Designing an antibody against a bacterial plasmid stabilization protein

This site on a bacterial plasmid stabilization protein poses a problem of mixed chemistry. Its largely helical surface sets oily and aromatic side chains beside acids, amides and a loop with exposed backbone. A binder has to shield the nonpolar parts from water while leaving the polar groups either solvated or paired with a suitable partner.

The target's sequence is: MLVEFIEPASLELDDAIEYYNLQSAGLGFNFFDEVLETINLISLFPAIWSPNSNNTRKAVLSKFPFNLIYTILEEKIFIIAVAHQHREPEYWIDRMKE

The starting binder is an antibody Fv, made of heavy and light variable domains: VH: EVQLVESGGGLIQPGGSLRLSCAASGFLLNLVPMSWVRQAPGKGLEWVSVIDKDGKTYYADSVKGRFTISRDNSKNTLYLQMSSLRAEDTAVYYCARSLLKSLSYWGQGTMVTVSS VL: DIQMTQSPFTLSASVGDRVTITCRASQSIGNDLNWYQQKPGKAPKLLIYAADKLMSGVPSRFSGSESGTDFTLTISSLQPEDFATYYCQQLINNIITFGQGTKVEIK

Predicted complex (target, then binder):
């Protein structure tokens, strides 16, 4: 199944990668690799993570305190947010109109 | 596990055409920029082309107009269509995945030989 | 449009030596310079990104630095596994350019 980032989620991904690379050399690459692996799993098994709110699902990264918020529309997957676990719940809700 | 496997190399005569493939596994290749890089025998690395995540393409001057980079997202495969091949195109061709303006992961390459 | 001049082309050294490789950009590129290691018969491997940031798993004897348009890769104490060819690389306006390479050989 094809996967796309909406623009706000793409920006959040870039910001998180830069953040981790500033914290420790190479860490942003490790973060990005886990994000890509998680998305690959979502593409193969779109329903593998539990339903979240508002027709979304929340994929939980194992090595980093981040979640991928995604939705399934017309046999395509959209990544709505790359969210730190301590962000306000559903801060991304207005993105669901895109 | 991330893998990039190039194929389609071989011996071809000058003026000929050849399509290289790079099969990706362990990640979706349309989410990152993907490049072709070549290395002539005994020579240094030469960047050939990139396709970004939005599908925009860029080429080195040495191949512009002769080579076309593309991808098939349903097969998770990157392609390099080469035409009007010349002897100086003889090289090992690598596909590579980009992150942070660097080529963070490379395949093992496929050899293209352009010779009479 | 941007030229990367890498020097030396070949460097002979012994195990334990301090090795320095230089890459000069023809114009300012900020810290957008990367270093790769390539062993014979293998694909290149990314060592350093953003001029001075080590990839995960790269030994601490490798370091990168920048001064203006001059970039340096240093190996503080050369080990047997470090005999390889090294390349610098930049990206500007979606165009990637490599240096010519530096082959580090056993003396």
């Amino acid at each position: 199944m094809l996967v796309e980032f909406i623009e706000p989620a793409s920006l959040e991904l870039d910001d998180a990668i830069e953040y981790y690379n500033l914290q420790s050399a190479g860490l942003g690459f490790n973060f990005f690799d886990e994000v890509l692996e998680t998305i690959n799993l979502i593409s193969l098994f779109p329903a593998i993570w539990s339903p979240n709110s508002n027709n979304t699902r929340k994929a939980v990264l194992s090595k980093f305190p981040f979640n991928l918020i995604y939705t399934i529309l017309e046999e395509k997957i959209f990544i709505i947010a790359v969210a730190h676990q301590h962000r306000e719940p559903e801060y991304w809700i207005d993105r669901m109109k895109e | 596990e991330v893998q990039l496997v190039e194929s389609g190399g071989g011996l071809i005569q000058p003026g000929g055409s050849l399509r290289l493939s790079c099969a990706a596994s362990g990640f979706l290749l349309n989410l990152v920029p993907m490049s072709w890089v070549r290395q002539a025998p005994g020579k240094g690395l030469e960047w050939v082309s990139v396709i970004d995540k939005d599908g925009k393409t860029y080429y080195a001057d040495s191949v512009k107009g002769r080579f076309t980079i593309s991808r098939d997202n349903s097969k998770n495969t990157l392609y390099l269509q080469m035409s009007s091949l010349r002897a100086e195109d003889t090289a090992v061709y690598y596909c590579a995945r980009s992150l942070l303006k660097s080529l963070s992961y490379w395949g093992q390459g496929t050899m293209v030989t352009v010779s009479s | 449009d941007i030229q990367m001049t890498q020097s030396p082309f070949t460097l002979s050294a012994s195990v334990g030596d301090r090795v320095t490789i230089t890459c000069r950009a023809s114009q300012s590129i900020g810290n957008d310079l990367n270093w790769y290691q390539q062993k014979p018969g293998k694909a290149p491997k990314l060592l350093i990104y953003a001029a001075d940031k080590l990839m995960s798993g790269v030994p601490s004897r490798f370091s990168g630095s920048e001064s203006g348009t001059d970039f340096t890769l240093t190996i503080s104490s050369l080990q047997p596994e470090d005999f390889a060819t090294y390349y610098c690389q930049q990206l500007i306006n979606n165009i990637i350019t490599f240096g010519q390479g530096t082959k580090v050989e056993i003396k």

Residues are numbered sequentially along each chain, not by an antibody convention. All structures and binding changes here are computational predictions that no measurement has confirmed.

In the starting model, the heavy chain's CDR-H1 loop lies against target V3, F5, F32, L36, I39 and S43. CDR-H3 and the light chain gather around target F29, and heavy R97 pairs with target D33. Each variant is made from the running best and compared with it, beginning with this design.

1. What happens with heavy L31K, in CDR-H1? Computed binding goes down sharply. The leucine rests against target F5, L36 and I39, whereas the lysine variant has no reliably predicted pose. A likely reason is that this oily patch cannot repay a charged group for the water it would lose. The starting design remains the running best.

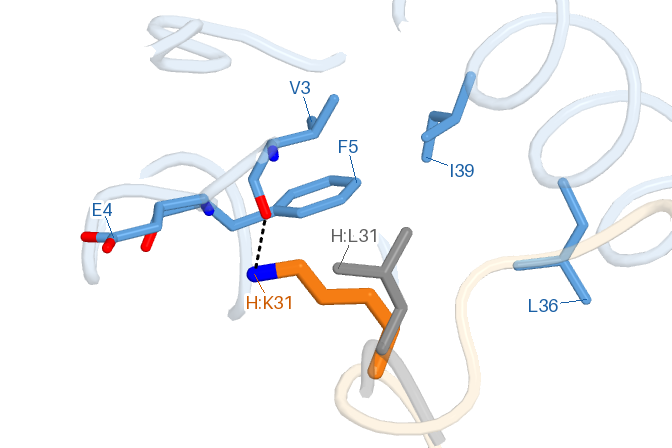
Heavy L31K is shown near target F5, L36 and I39, with the old side chain gray, the new one orange and the target's residues blue. These views use one predicted model apiece and draw its polar contacts as dashes; some don't hold up in repeat predictions, and the text doesn't count them.

2. How does the neighboring mutation heavy V32L fare? Predicted affinity decreases, so valine stays. It contacts target F32 and L36, and with leucine the model no longer settles on a dependable arrangement. Both side chains are hydrophobic, which points to size or branching as the difficulty.

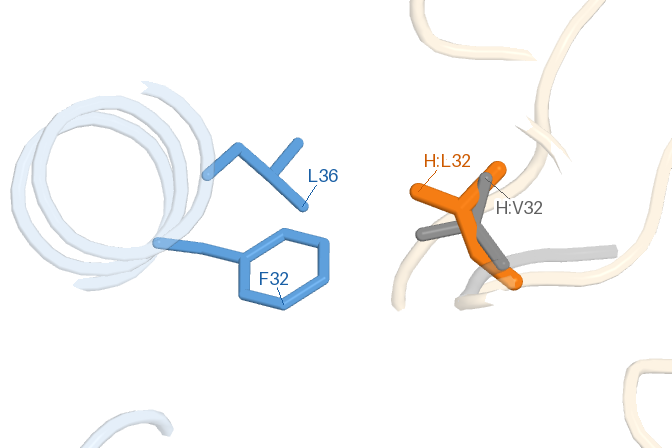
Heavy V32L is shown with target F32 and L36.

3. What comes of pairing heavy L99V in CDR-H3 with light S56G in CDR-L2? Computed binding is essentially unchanged, and neither mutation is kept. The smaller valine still reaches target F29 and F32, as leucine does. Light position 56 trades a faint contact with target N30 for equally faint ones with A25 and G26.

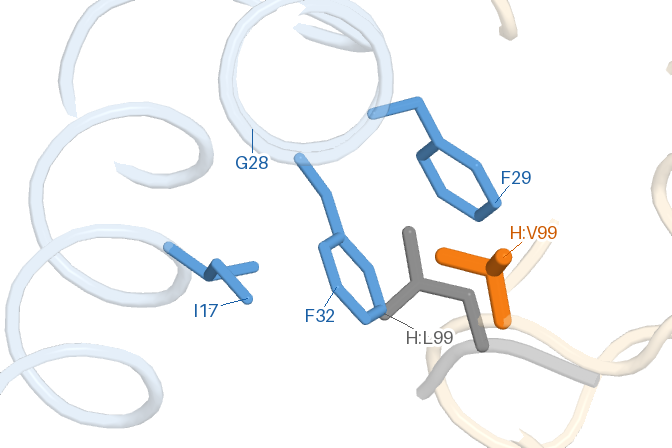
Heavy L99V appears beside target I17, G28, F29 and F32.

4. Where does heavy L31R take the design? Predicted affinity decreases steeply, and the variant is dropped. Leucine's packing on target F5, L36 and I39 gives way to an uncertain pose. Arginine has a long nonpolar stem, but its charged tip probably suits this patch as poorly as lysine's does.

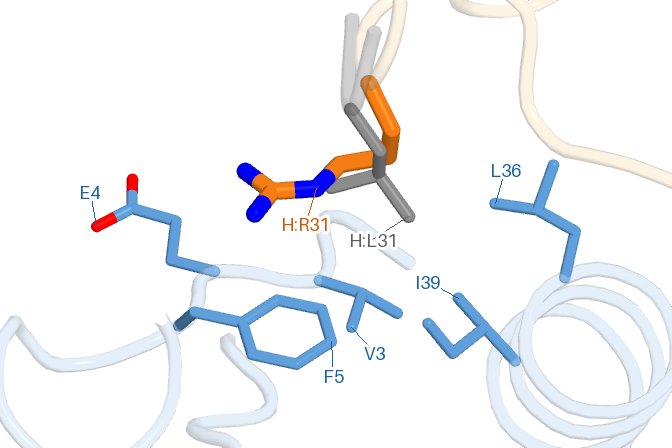
Heavy L31R is drawn with target F5, L36 and I39.

5. What does light S56K do? Computed binding holds about steady, and serine is retained. Both the old and the new side chain merely graze target N30. A charge is presumably tolerated here because it can stay in water at the edge of the interface.

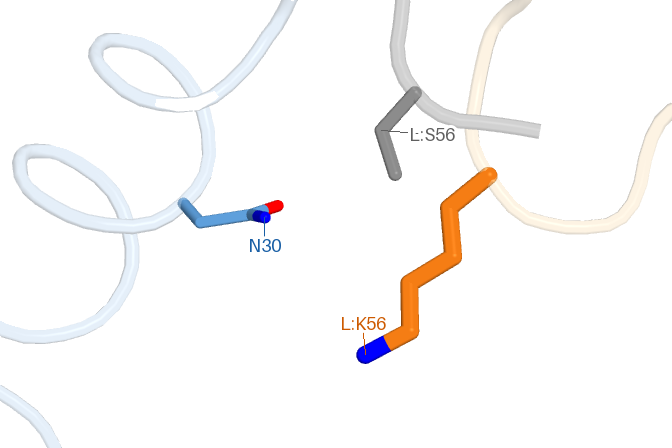
Light S56K is shown next to target N30.

6. How does a negative charge, introduced by heavy L31D, affect the design? Computed binding goes down by a wide margin, so leucine stays. No trustworthy pose replaces its fit against target F5, L36 and I39. With charges of both signs disfavored, the simplest reading is that this position needs a nonpolar side chain.

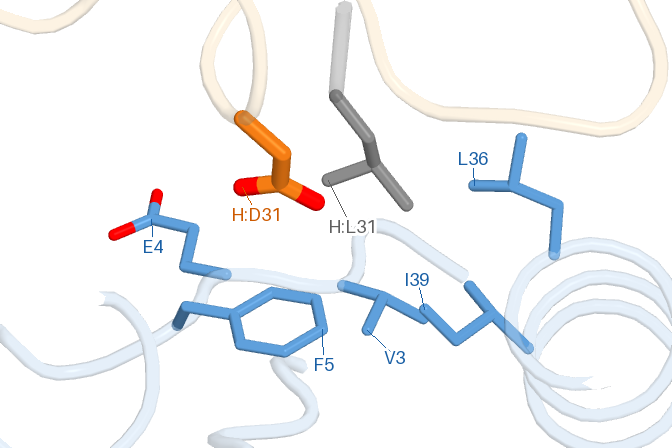
Heavy L31D appears with target F5, L36 and I39.

7. What follows when heavy L99F puts an aromatic ring into CDR-H3? Predicted affinity increases, and this variant becomes the running best. Phenylalanine preserves leucine's contacts with target F29 and F32 and also reaches I17 and G28. Its broad, flat ring plausibly covers more of this hydrophobic surface than leucine or valine can.

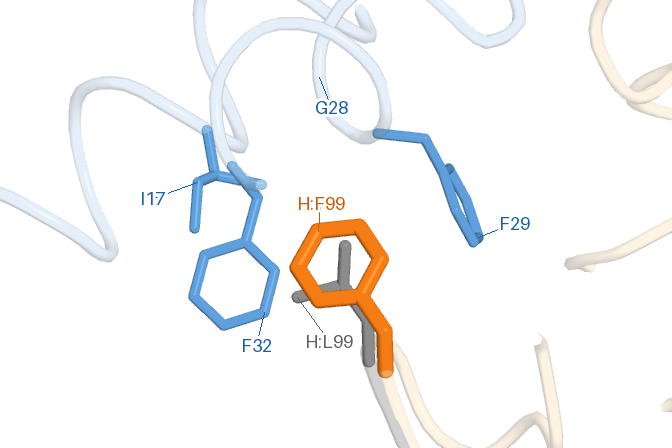
Heavy L99F is drawn among target I17, G28, F29 and F32.

8. What is the effect of heavy F27N, in CDR-H1? There is a large decrease in predicted affinity, and the mutation is discarded. Phenylalanine only skims target L36 and N40, yet the asparagine variant cannot be placed with confidence. Such light contacts do not explain the loss. The ring may instead support the loop's shape, a job that a small polar amide would do poorly.

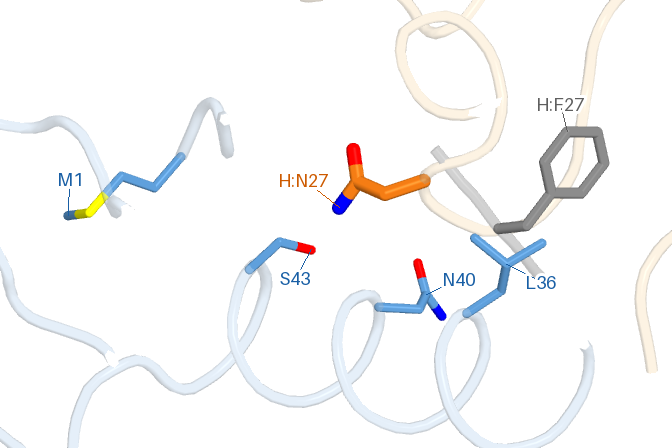
Heavy F27N is laid onto the earlier design's pose, near target L36, N40 and S43.

9. And what of heavy F27M at the same position? Computed binding goes down, though less than with asparagine, and phenylalanine stays. Methionine packs against target L36, as heavy R97 now does, and heavy L28 reaches target I39. However, heavy V32 loses target L36, heavy F99 loses target G28, and heavy Y105 loses its hydrogen bond to target D33. A flexible nonpolar chain seems to replace the ring only in part, shifting its neighbors.

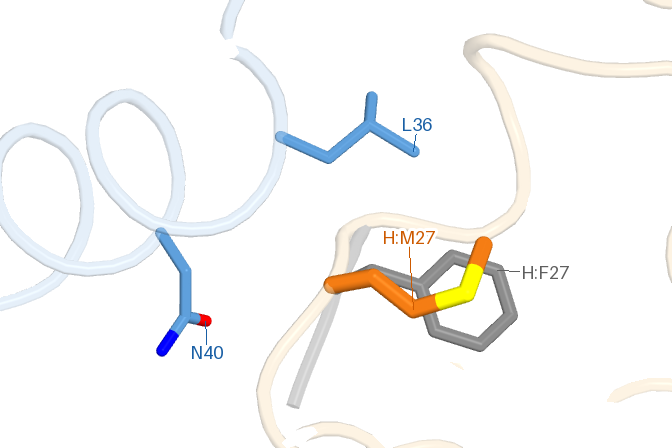
Heavy F27M is shown with target L36 and N40.

10. How does the design respond to heavy L28Y, one step along the loop? Predicted affinity decreases greatly, and leucine is kept. It sits against target V3 and S43, while the tyrosine variant has no convincing pose. The longer, rigid side chain may not fit that space, or its hydroxyl may lack a partner.

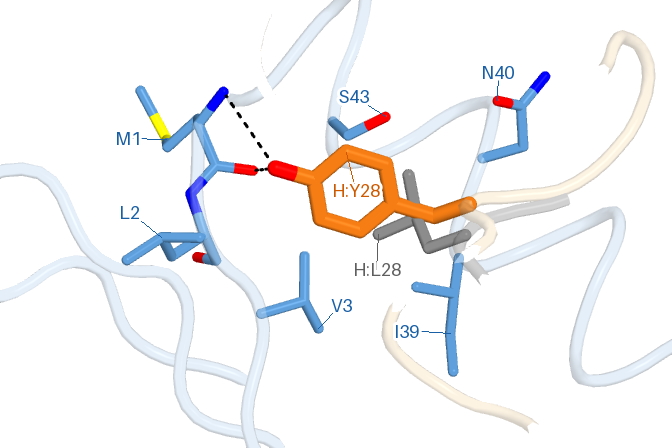
Heavy L28Y appears near target V3, I39, N40 and S43.

11. What results from heavy R97Y, at the base of CDR-H3? Computed binding goes down, so arginine remains. Its salt bridge to target D33 is exchanged for a hydrogen bond from tyrosine, which also leans on target L36. The neutral bond and added packing apparently do not make up for the lost charge pair.

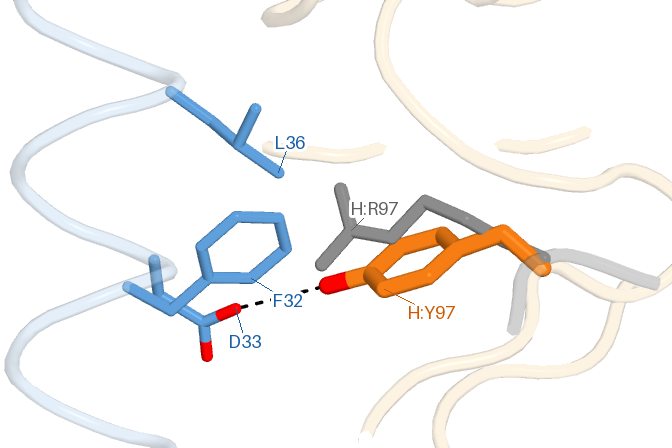
Heavy R97Y is drawn with target F32, D33 and L36.

12. What happens when heavy L31V comes together with the framework mutation light Y49L? Predicted affinity stays about level, and the pair is set aside. Valine contacts target F5 in place of L36 and I39. Light position 49 gives up hydrogen bonds to target N21 and the G26 backbone, along with packing on G26 and F29, and meets A25 instead. Elsewhere, heavy R97 gains target L36 and heavy Y105 gains target F29, while heavy L100 and light L46 let go of F29. These shifts may offset one another, but neither mutation can be judged alone.

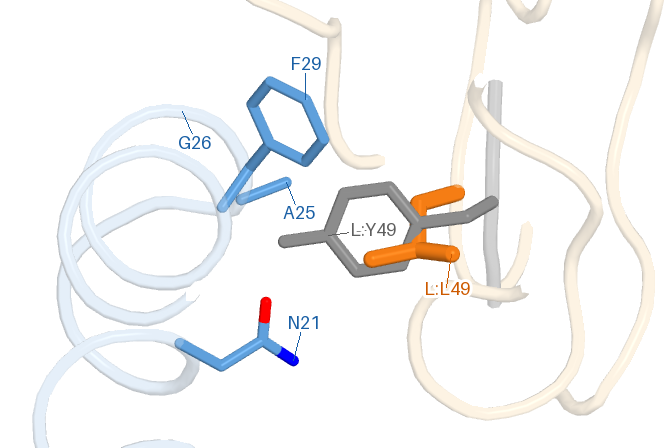
Light Y49L is shown beside target N21, A25, G26 and F29.

13. What does heavy S102T do in CDR-H3? Computed binding goes up substantially, and the mutation joins heavy L99F in the running best. The contacts do not account for this: serine and threonine both just brush target F29, and heavy F99 loses its contact with target G28. Threonine's branched side chain might steady the loop, but that is conjecture.

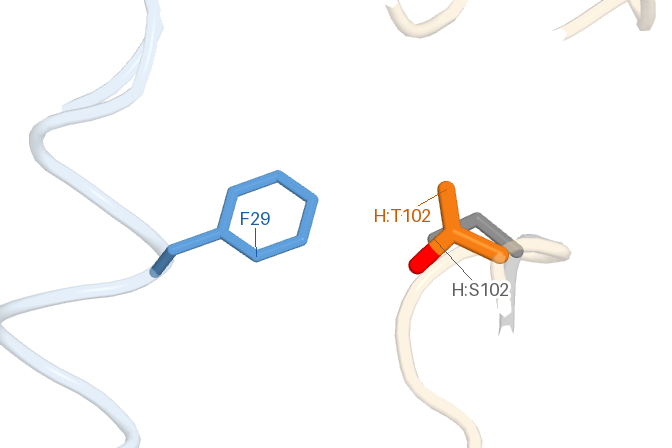
Heavy S102T appears next to target F29.

14. How do heavy N30V in CDR-H1 and heavy Y105H in CDR-H3 fare together? They leave predicted affinity much as it is, and neither is carried forward. Asparagine's slight contact with target V3 disappears, and tyrosine's hydrogen bond to target D33 becomes a glancing touch from histidine. Either that bond contributes little or the two mutations compensate for each other.

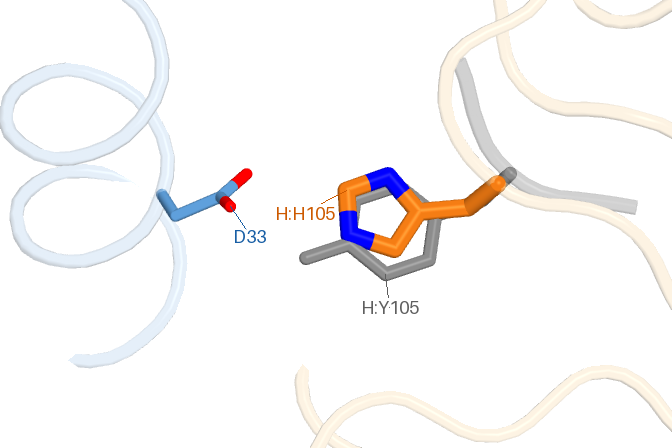
Heavy Y105H is drawn with target D33.

15. What about heavy G26R in CDR-H1, combined with light S56Q? Predicted affinity increases, and both enter the running best. Glycine lies loosely near target L36, E37 and N40, whereas arginine packs against E37, an acid that may favor its positive charge. Glutamine replaces serine's faint touch on target N30 with hydrogen bonds to target S24 and the A25 backbone, plus packing on G26 and L27. Its length and amide tip look well suited to that loop, although the gain cannot be assigned to either mutation alone.

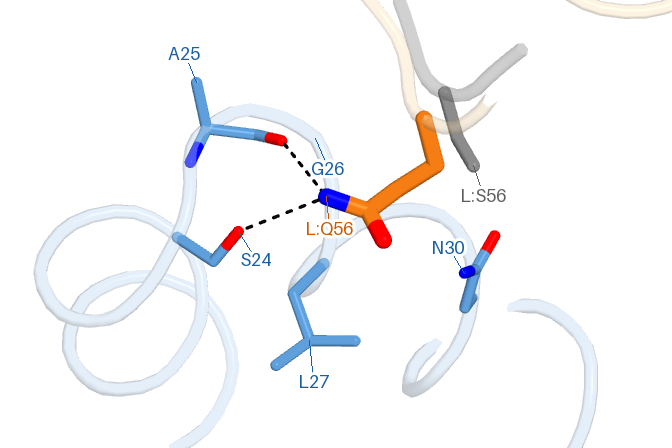
Light S56Q is shown with target S24, A25, G26, L27 and N30.

16. Where does light K53R, in CDR-L2, lead? Computed binding hardly moves, and lysine stays. Arginine keeps the positive charge and turns a marginal contact with target A25 into closer packing. Alanine offers little surface to bury, which may be why this makes no clear difference.

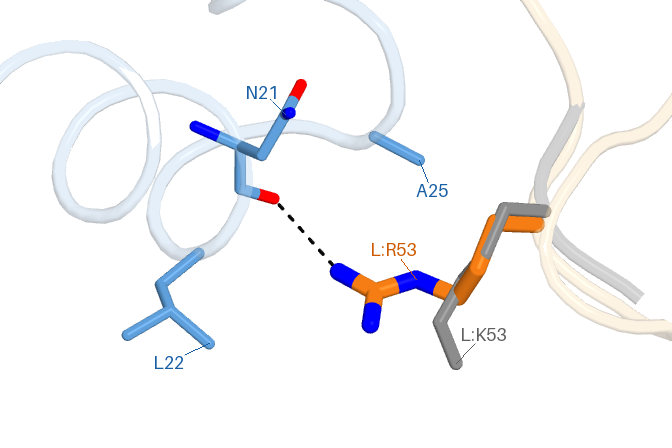
Light K53R appears near target N21, L22 and A25.

17. How does a branched side chain fare in heavy F27I? Predicted affinity decreases, and the running best stands. Isoleucine presses on target L36, where phenylalanine only skims L36 and N40. Yet heavy V32 loses target L36, and heavy Y105 loses both its hydrogen bond and its packing with target D33. The resemblance to methionine suggests that the ring helps position other binder residues.

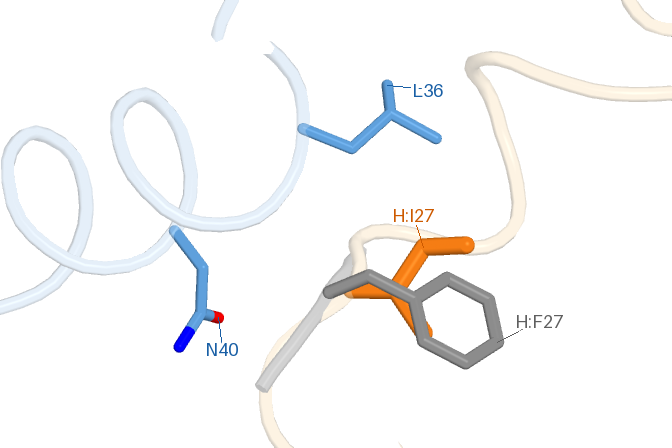
Heavy F27I is drawn beside target L36 and N40.

18. What does heavy S104T bring to CDR-H3? Computed binding is about the same, so serine is retained. Either residue rests against target F29, though with threonine, light L46 loses its own contact with that ring. The added methyl group shows no net benefit here.

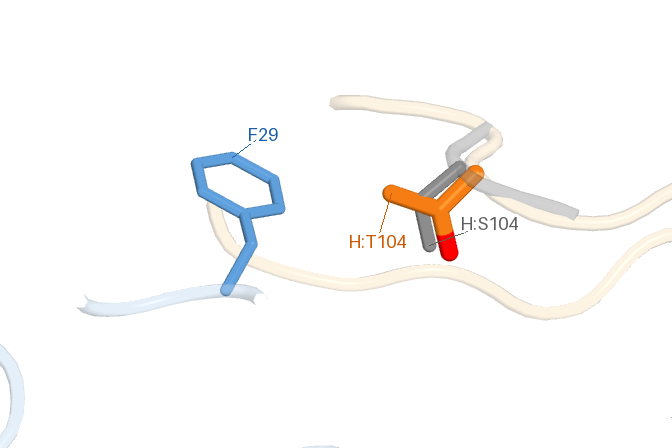
Heavy S104T is shown with target F29.

The best design overall carries heavy G26R, L99F and S102T together with light S56Q, and its predicted affinity is far higher than that of the starting design. Its interface is modelled with confidence, and its sequence is: VH: EVQLVESGGGLIQPGGSLRLSCAASRFLLNLVPMSWVRQAPGKGLEWVSVIDKDGKTYYADSVKGRFTISRDNSKNTLYLQMSSLRAEDTAVYYCARSFLKTLSYWGQGTMVTVSS VL: DIQMTQSPFTLSASVGDRVTITCRASQSIGNDLNWYQQKPGKAPKLLIYAADKLMQGVPSRFSGSESGTDFTLTISSLQPEDFATYYCQQLINNIITFGQGTKVEIK

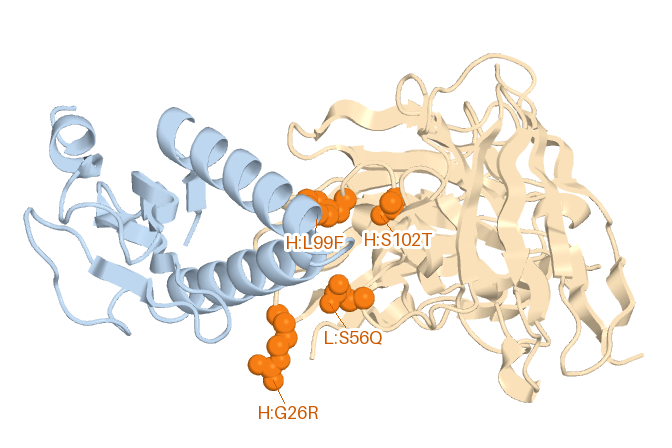
The whole final complex is shown with the target pale blue, the binder pale orange and the side chains that differ from the start as orange spheres.

The predictions favor a binder that covers the target's hydrophobic surface with closely fitting nonpolar side chains. An aromatic ring at heavy 99 spans target I17, F29 and F32, while heavy L100, T102 and S104 and light L46, Y49 and M55 also surround target F29. Heavy L28, L31 and V32 extend the cover over target V3, F32, L36 and I39, and modest aliphatic side chains suit these positions. Phenylalanine at heavy 27 and threonine at heavy 102 are also preferred, possibly because they shape their loops.

Around this core, the predictions favor matched polar partners: arginine at heavy 97 for target D33 and, as a pair, arginine at heavy 26 beside target E37 and glutamine at light 56 along the target's S24 to L27 stretch. They argue against a charge at heavy 31, bulkier replacements such as tyrosine at heavy 28 or leucine at heavy 32, removing the ring at heavy 27, and giving up the salt bridge at heavy 97.